# Side-chain substitutions in a nanobody against a DUF1330 protein

The target is a DUF1330 domain-containing protein from Gammaproteobacteria.

Target sequence: MRFEMLVGLNLSNESLYTAYREAMAPLLTAHEGGFGCDFKVSEVLKAPADTGDATSINRVFTIYFASEQQKDAFFNHEAYQAIKAEYFEKSVNSTTIIASYFNTN

Starting nanobody, numbered sequentially along the chain: QVQLQESGGGLVQAGGSLRLSCAASGSSFRFDLMGWYRQAPGKLRELVAAILNNGIQVYADSVKGRFTISRDNAKNTVYLQMNSLKAEDTAVYYCNAERYTRGRRYDYWGQGTQVTVSS

Backbone model:
Amino acid sequence: MRFEMLVGLNLSNESLYTAYREAMAPLLTAHEGGFGCDFKVSEVLKAPADTGDATSINRVFTIYFASEQQKDAFFNHEAYQAIKAEYFEKSVNSTTIIASYFNTN
Amino acid sequence: QVQLQESGGGLVQAGGSLRLSCAASGSSFRFDLMGWYRQAPGKLRELVAAILNNGIQVYADSVKGRFTISRDNAKNTVYLQMNSLKAEDTAVYYCNAERYTRGRRYDYWGQGTQVTVSS
Repeated sequence: MRFEMLVGLNLSNESLYTAYREAMAPLLTAHEGGFGCDFKVSEVLKAPADTGDATSINRVFTIYFASEQQKDAFFNHEAYQAIKAEYFEKSVNSTTIIASYFNTN
Repeated sequence: QVQLQESGGGLVQAGGSLRLSCAASGSSFRFDLMGWYRQAPGKLRELVAAILNNGIQVYADSVKGRFTISRDNAKNTVYLQMNSLKAEDTAVYYCNAERYTRGRRYDYWGQGTQVTVSS
């Protein structure tokens, strides 16, 4: 049973975000993680009034880990934090965790 | 048994350079990540630099542009070239290596080497 998150992003720089994905990939794989679905959003048709960030989502994907512990270990890893600061924070205006759940492989 | 041995530390004048080396022994495998951490008296240990097995290098903001990490896979050795050293770089520098396999995380540390930057 794996831990999965459905995530929406407001990207401000697609090239730099692509560099982020490349930089974090080996560490993600080492934590038994990966990406599932991955979509560019053409238009947000509906979002709750008090979630302004959700009205500007332009990327949606799933990211998974073999366990919630692997997810925590990955996102708390200091090498990941450095990658996040160098690439992600400079390319993403906002992050929305749409859902989190456990999934049968 | 995996052992990490740091070398290259010492006393250096501000503005100077040092090169740290960390050789890994007792492993028949490549590490997924190798890197350097440092700890100054009264401070928490912090990441300085790391290099991933795909060659991606990461740096703490405080050392960007001054320090360079590299690795020699044939020798299972990681290097830290430290240029334009400042008093604030004074710390014990620890080599770190990580191996991930089948959901297990193996984390290895050296004994540390002192770097002292005098003004």

All structures and effects here are model predictions, and none has been tested at the bench.

## CDR2 and its neighbouring loops

The first mutant is N53D+I56V+R105K, with two substitutions in CDR2 and one in CDR3. The starting nanobody cannot be placed reliably on the target, so the old residues have no contacts to describe. Introducing the trio raises predicted affinity, and this becomes the reference, the design that new mutants are built on and compared with. V56 rests against target A23, D53 grazes target P26, and K105 has no lasting contact. A compact valine plausibly suits a small nonpolar alanine, but the credit cannot be divided.

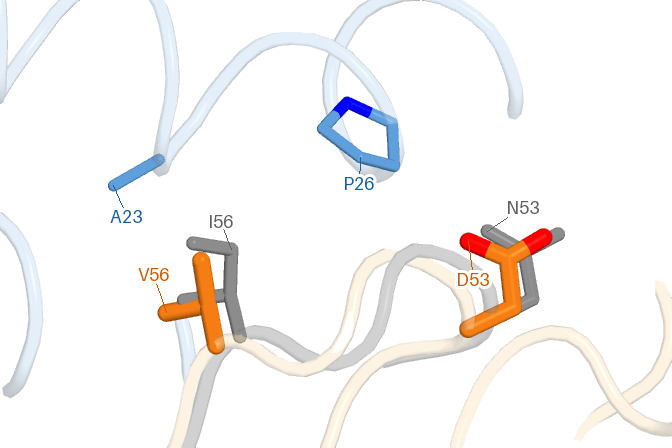
I56V and N53D beside target A23 and P26, with old side chains gray, new ones orange and target residues blue. The close-ups each come from a single predicted structure, whose polar contacts are dashed; the text counts only contacts that most of the models share.

In L52W+N54T+Y100L, the original L52 and N54 both lean on target P26, while Y100 in CDR3 covers target A30 and H31. This variant's predicted binding falls far below the reference, so it is dropped. No dependable binding mode remains. Tryptophan may crowd the target helix, or leucine may cover too little of the tyrosine's patch.

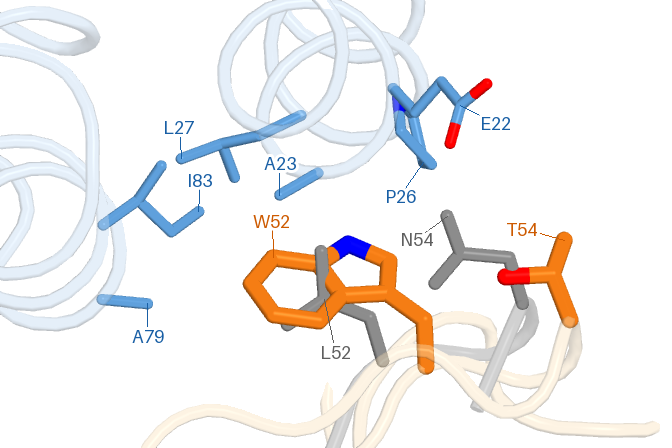
L52W and N54T with target E22, A23, P26, L27, A79 and I83.

D32N changes a CDR1 aspartate that has no steady partner on the target. Here's what it does in the model: it raises affinity, and it joins the reference. N32 only brushes target A30, which seems too little to explain the gain. Removing a negative charge near a nonpolar patch, with target E32 further along the chain, may matter more.

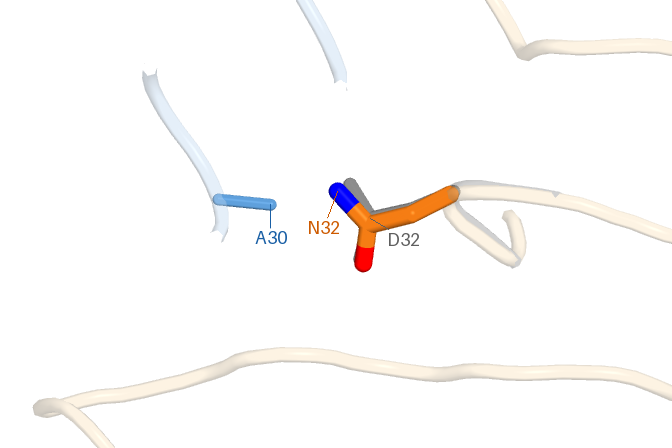
Binder substitution D32N beside target A30.

N54G+V56I replaces an asparagine that hydrogen-bonds to the backbone of target E22 and lies against target P26, along with the valine on target A23. Introducing the pair leaves predicted affinity about level, and the reference stays. G54 makes no steady contact, I56 still meets A23, and binder V58 comes off target A82. The asparagine's hydrogen bond looks dispensable, and either branched side chain seems to fit at 56, although opposing effects could be cancelling.

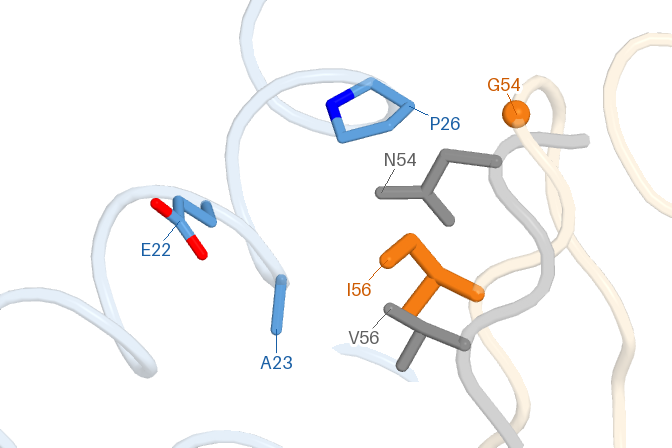
V56I and N54G with target E22, A23 and P26.

## The patch at target A30 and H31

Y100N swaps the tyrosine lying across target A30 and H31 for a small amide. Its modelled binding underperforms the reference by a wide margin, so tyrosine stays. N100 still touches A30 and even hydrogen-bonds to its backbone, but the packing against H31 is gone. Since this is a single substitution, the inference is fairly direct: a new hydrogen bond does not repay the loss of a broad ring surface here.

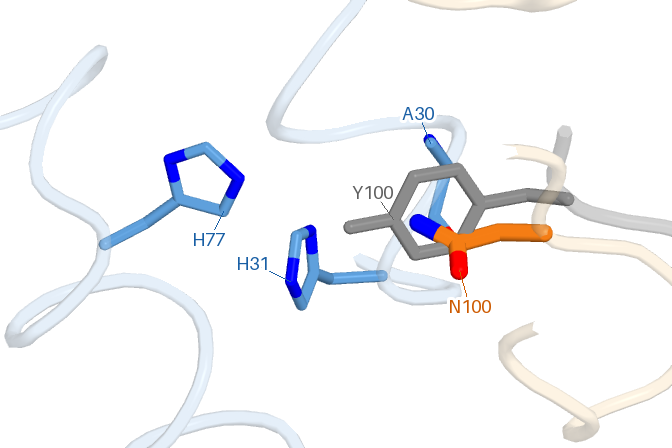
Y100N with target A30, H31 and H77.

L52A+Y100R changes the same tyrosine together with L52, which in the current reference lightly touches target A23, L27 and I83. The predicted effect is a steep drop in affinity, and neither is kept. The nanobody no longer settles into a reliable position. Alanine probably leaves a gap among those nonpolar residues, while arginine puts a flexible, charged chain where a neutral ring sat.

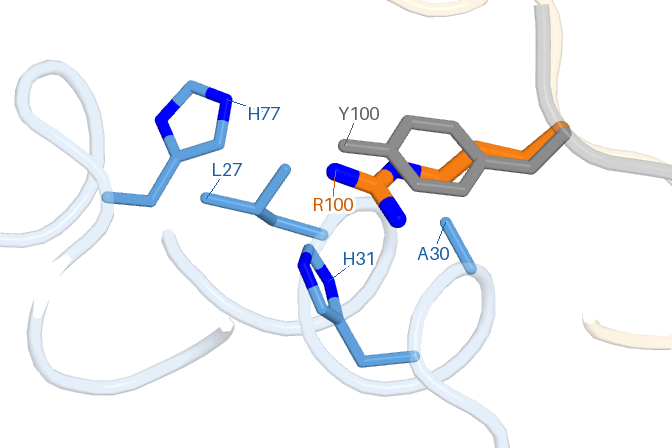
Y100R, with the variant laid onto the earlier design's pose, near target L27, A30, H31 and H77.

## Loop positions around the contact surface

R99H alters a CDR3 arginine that sits next to Y100 but does not engage the target. Introducing it keeps computed affinity about the same, and R99 is retained. Histidine finds no partner either. Framework residue Y37 picks up packing against target E78, a reminder that an extra contact in a model need not mean a better design.

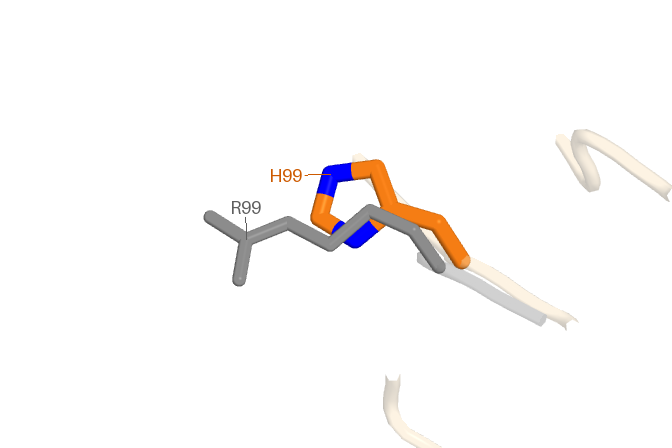
R99H, with no target residue close enough to draw.

G55D+T101P changes one residue in CDR2 and one in CDR3, neither in steady contact with the target. The variant's predicted binding outperforms the reference, and both substitutions carry forward. The new residues also stay off the target, so contacts do not explain the gain. Proline restricts the backbone and might steady the neighbouring Y100, but its effect cannot be separated from that of D55.

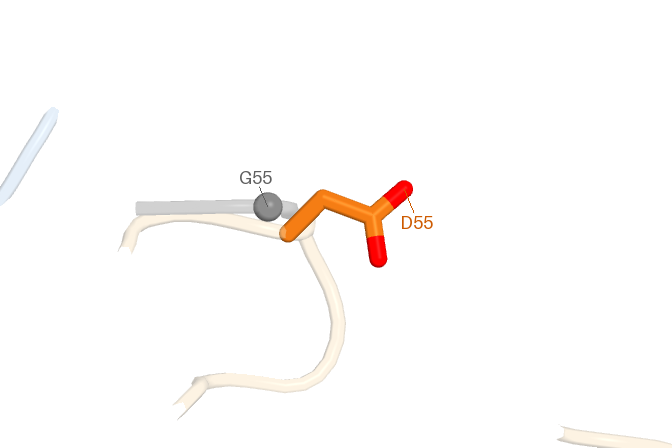
G55D, with no target residue within drawing range.

G103Y puts a large ring on a CDR3 glycine whose backbone hydrogen-bonds to target Q70. Here's the prediction: it lowers affinity, so glycine stays. Y103 gains packing against target A30 and E32 but gives up the Q70 bond, and binder K64 ends up near the similarly charged target K90. Glycine may permit a loop shape that presents its backbone to Q70, and the charge repulsion could add to the cost.

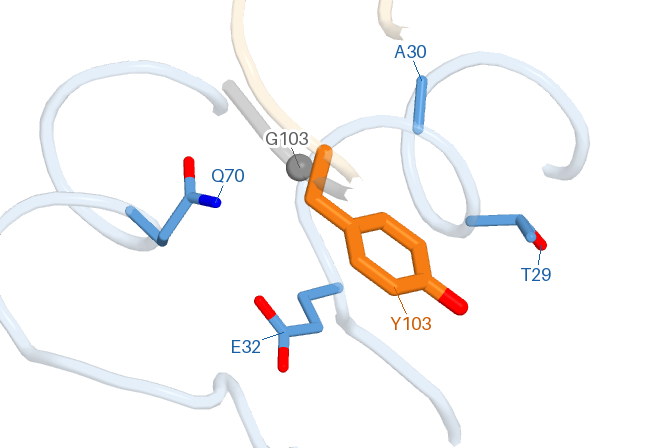
G103Y with target T29, A30, E32 and Q70.

R30S shortens a CDR1 arginine that has no persistent target contact. Introducing serine leaves expected affinity essentially where it is, and the reference is unchanged. S30 is equally uninvolved, which suggests that neither length nor positive charge matters much at this position.

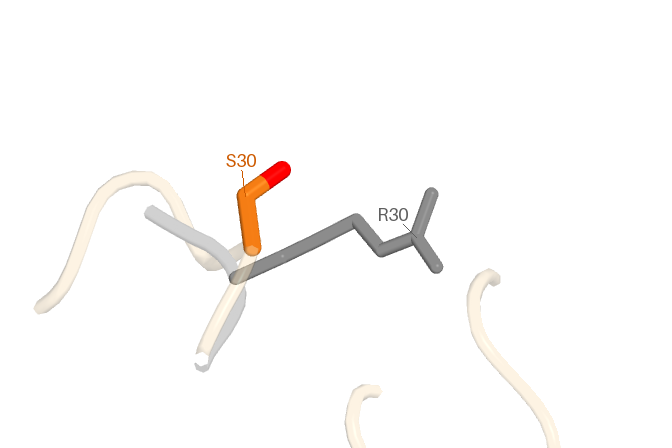
Binder substitution R30S, with no target residue near enough to show.

## Across the target's helical face

L52P+N54D replaces the leucine that skims target A23, L27 and I83 and the asparagine resting on target P26. This variant's predicted binding trails the reference badly, and it is discarded. Its placement on the target becomes uncertain. Proline could distort the start of CDR2, while D54 would form a run of negative charges with binder D53 and D55, close to target E22. Either could be responsible.

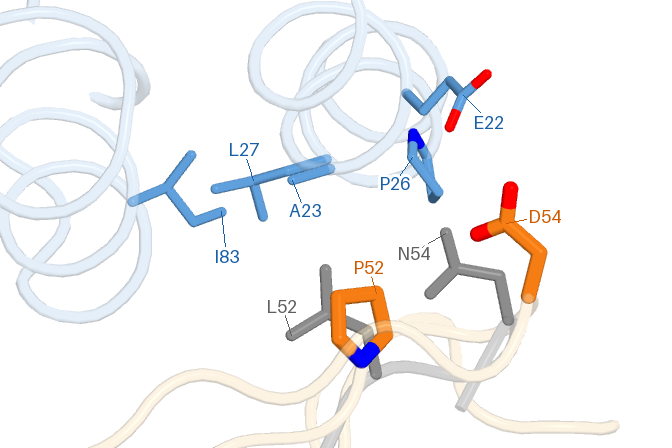
L52P and N54D with target E22, A23, P26, L27 and I83.

Y59E+Y100E turns two tyrosines into glutamates. Y59 only just reaches target A82, whereas Y100 covers target A30 and H31. In the model, this lowers affinity sharply, and both tyrosines stay. There is no trustworthy complex to inspect. Given Y100N, losing the ring at 100 is a likely contributor, and added acids probably suit a glutamate-rich target face poorly.

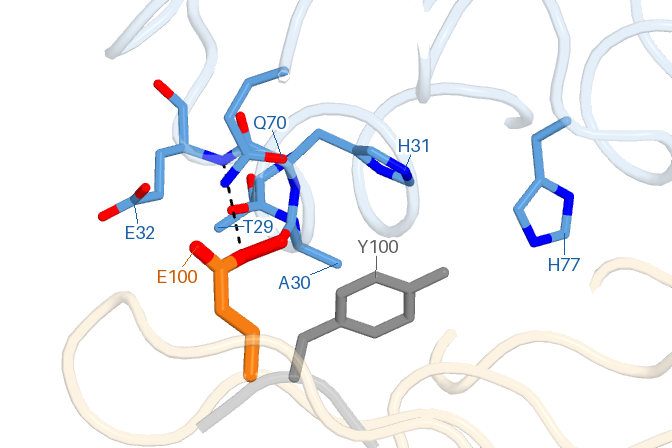
Y100E with target T29, A30, H31, E32, Q70 and H77.

L52V+E98L+Y100L involves three contact sites. L52 grazes target A23, L27 and I83, E98 both hydrogen-bonds to and lies against target H77, and Y100 sits on target A30 and H31. Introducing the set greatly lowers predicted affinity, so none is adopted. The binding mode is no longer well defined. Leucine's side chain cannot reproduce the glutamate's hydrogen bond, and the other two positions lose reach, so several losses may be adding up.

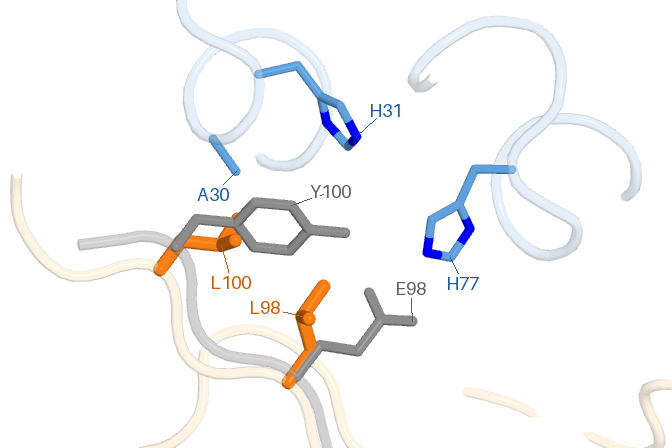
Y100L and E98L, with the variant superimposed on the earlier design's pose, near target A30, H31 and H77.

Y100M changes only the tyrosine over target A30 and H31. Its computed binding underperforms the reference, though the drop is less severe than with Y100N, and tyrosine is kept. Methionine still reaches both target residues. The two single substitutions together suggest that a long nonpolar side chain does part of the job, while tyrosine's flat, rigid ring covers the patch better.

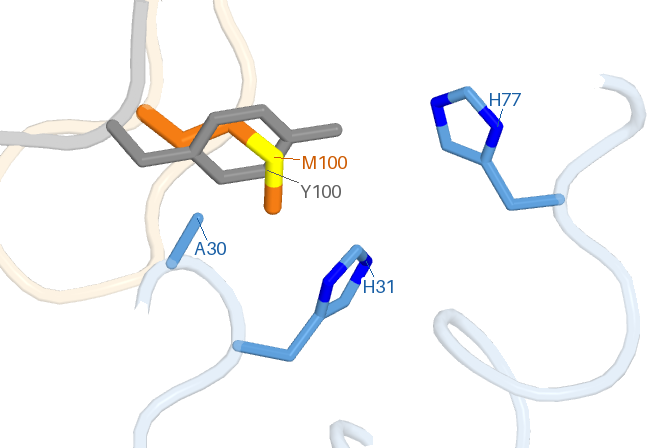
Y100M with target A30, H31 and H77.

N54M+V56W+R102Y replaces the asparagine on target P26, the valine on target A23 and an arginine in glancing contact with target E32. Here's what the model makes of it: affinity falls a long way, and the reference stands. No convincing placement survives. Larger CDR2 side chains may hold the nanobody away from the helix, and removing R102 may sacrifice some attraction to E32.

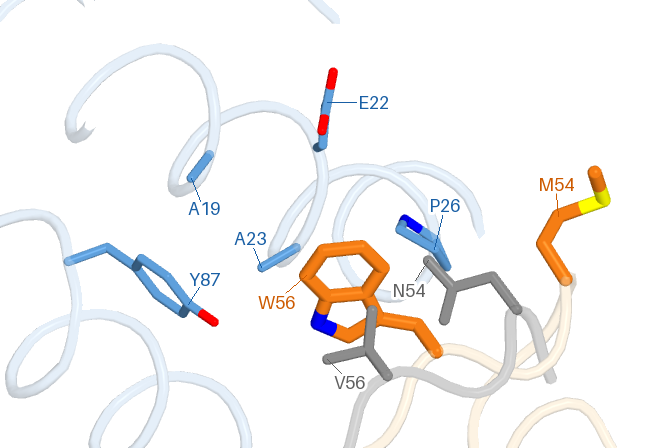
V56W and N54M with target A19, E22, A23, P26 and Y87.

N54G+D107E removes the side chain lying on target P26 and lengthens a CDR3 aspartate that has no steady contact. Introducing the pair raises predicted affinity, making it the new reference. Neither new residue holds a contact, but L52 now presses against target L27 and V56 against P26. Meanwhile, binder V58 leaves target A82, and binder D61 comes near the like charge of target E86. Glycine may let CDR2 seat its nonpolar residues more closely. However, N54G gave no predicted gain alongside V56I, so it cannot take sole credit.

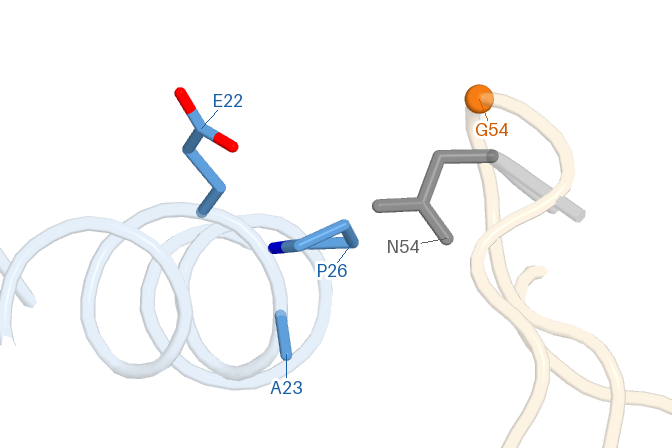
N54G with target E22, A23 and P26.

## CDR1 and the region around target H77

In L33T+Y59I+E98Q, the original L33 lightly touches target L27, H77 and A79, Y59 brushes target A82, and E98 packs and hydrogen-bonds with H77. The variant's modelled binding is far weaker than the reference's, so it is set aside. It has no reliable docked arrangement. Glutamine may be a poorer partner for histidine than a carboxylate, and threonine offers less nonpolar surface than leucine, but no one substitution is isolated.

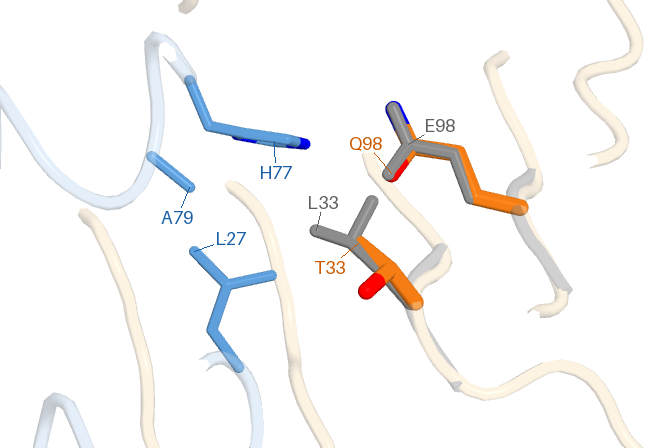
E98Q and L33T, with the variant overlaid on the earlier design's pose, near target L27, H77 and A79.

L33F+D53G+Y59I changes three residues with only light contacts: L33 with target L27, H77 and A79, D53 with target P26, and Y59 with target A82. The predicted result is a large loss of affinity, and the reference holds. F33 sits more firmly against H77 and A79, and G53 still grazes P26, but I59 loses contact and binder Y37 no longer packs against target E78. The bigger ring may shift the framework, though Y59I, shared with the previous mutant, and D53G are also suspects.

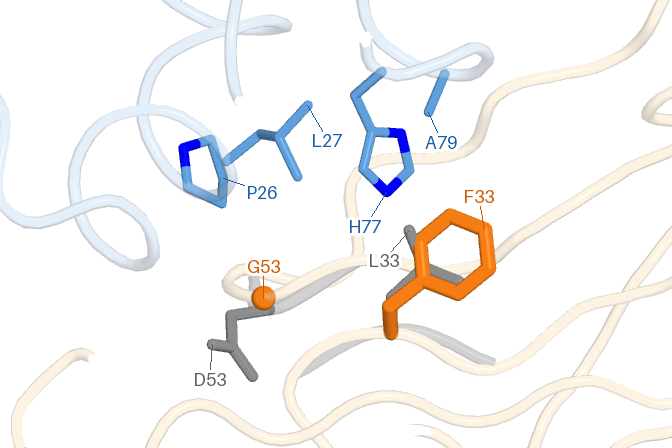
L33F and D53G with target P26, L27, H77 and A79.

S28T+R30S alters two CDR1 residues without stable target contacts. Introducing them keeps predicted affinity about the same, and they are not carried forward. Both remain off the target, while binder N32 settles more closely against target A30. As with R30S alone, this stretch of CDR1 appears tolerant.

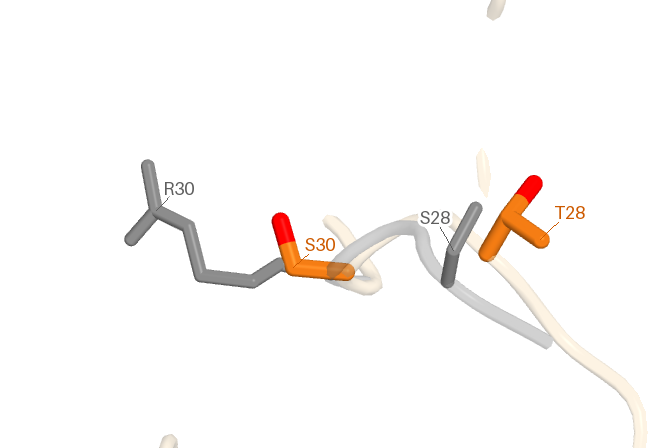
S28T and R30S, with no target residue close enough to draw.

## The interface as a whole

The best design overall is D32N+N53D+N54G+G55D+I56V+T101P+R105K+D107E. It has a confidently modelled interface and is predicted to bind far better than the starting nanobody.

Final sequence: QVQLQESGGGLVQAGGSLRLSCAASGSSFRFNLMGWYRQAPGKLRELVAAILDGDVQVYADSVKGRFTISRDNAKNTVYLQMNSLKAEDTAVYYCNAERYPRGRKYEYWGQGTQVTVSS

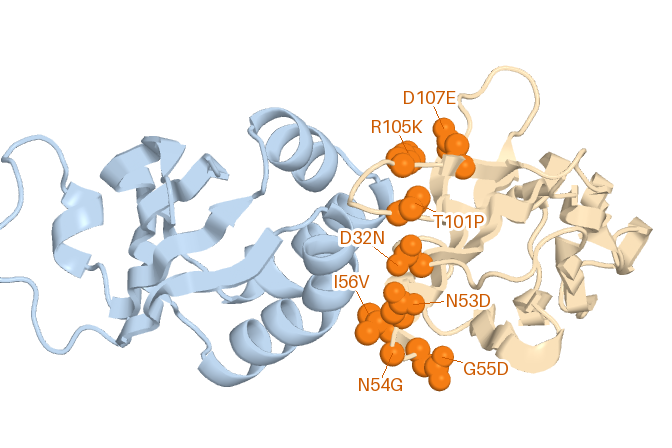
The whole final complex, with the target pale blue, the binder pale orange and side chains that differ from the start as orange spheres.

The predictions favor a binder that lays moderately sized nonpolar side chains across this mostly helical site. In CDR2, L52 covers target P26 and L27, V56 covers target A23 and P26, and V58 meets target I83. In CDR3, the clearest preference is for tyrosine at 100 over target A30 and H31. Glycine is favored at 103, where the backbone bonds to target Q70. Glutamate at 98 supplies a hydrogen bond to target H77, although E98, like L52, is only ever changed in combination.

The framework contributes as well. Y37 hydrogen-bonds to and packs against target E78, L47 lies against target E78 and A79, and K64 forms a salt bridge with target E86, beside a possible repulsion from binder D61. These roles come from the modelled structure alone, since no mutant changes them.

At the edges, the predictions favor neutral asparagine over aspartate at binder position 32 and accept glycine at 54. They argue against small or charged replacements for Y100 and a bulky ring at 103. Combinations that replace L33, L52, Y59 or E98, or load CDR2 with large side chains, are also disfavored. The predicted gains come from modest changes around the main contacts, often at residues that hardly reach the target themselves.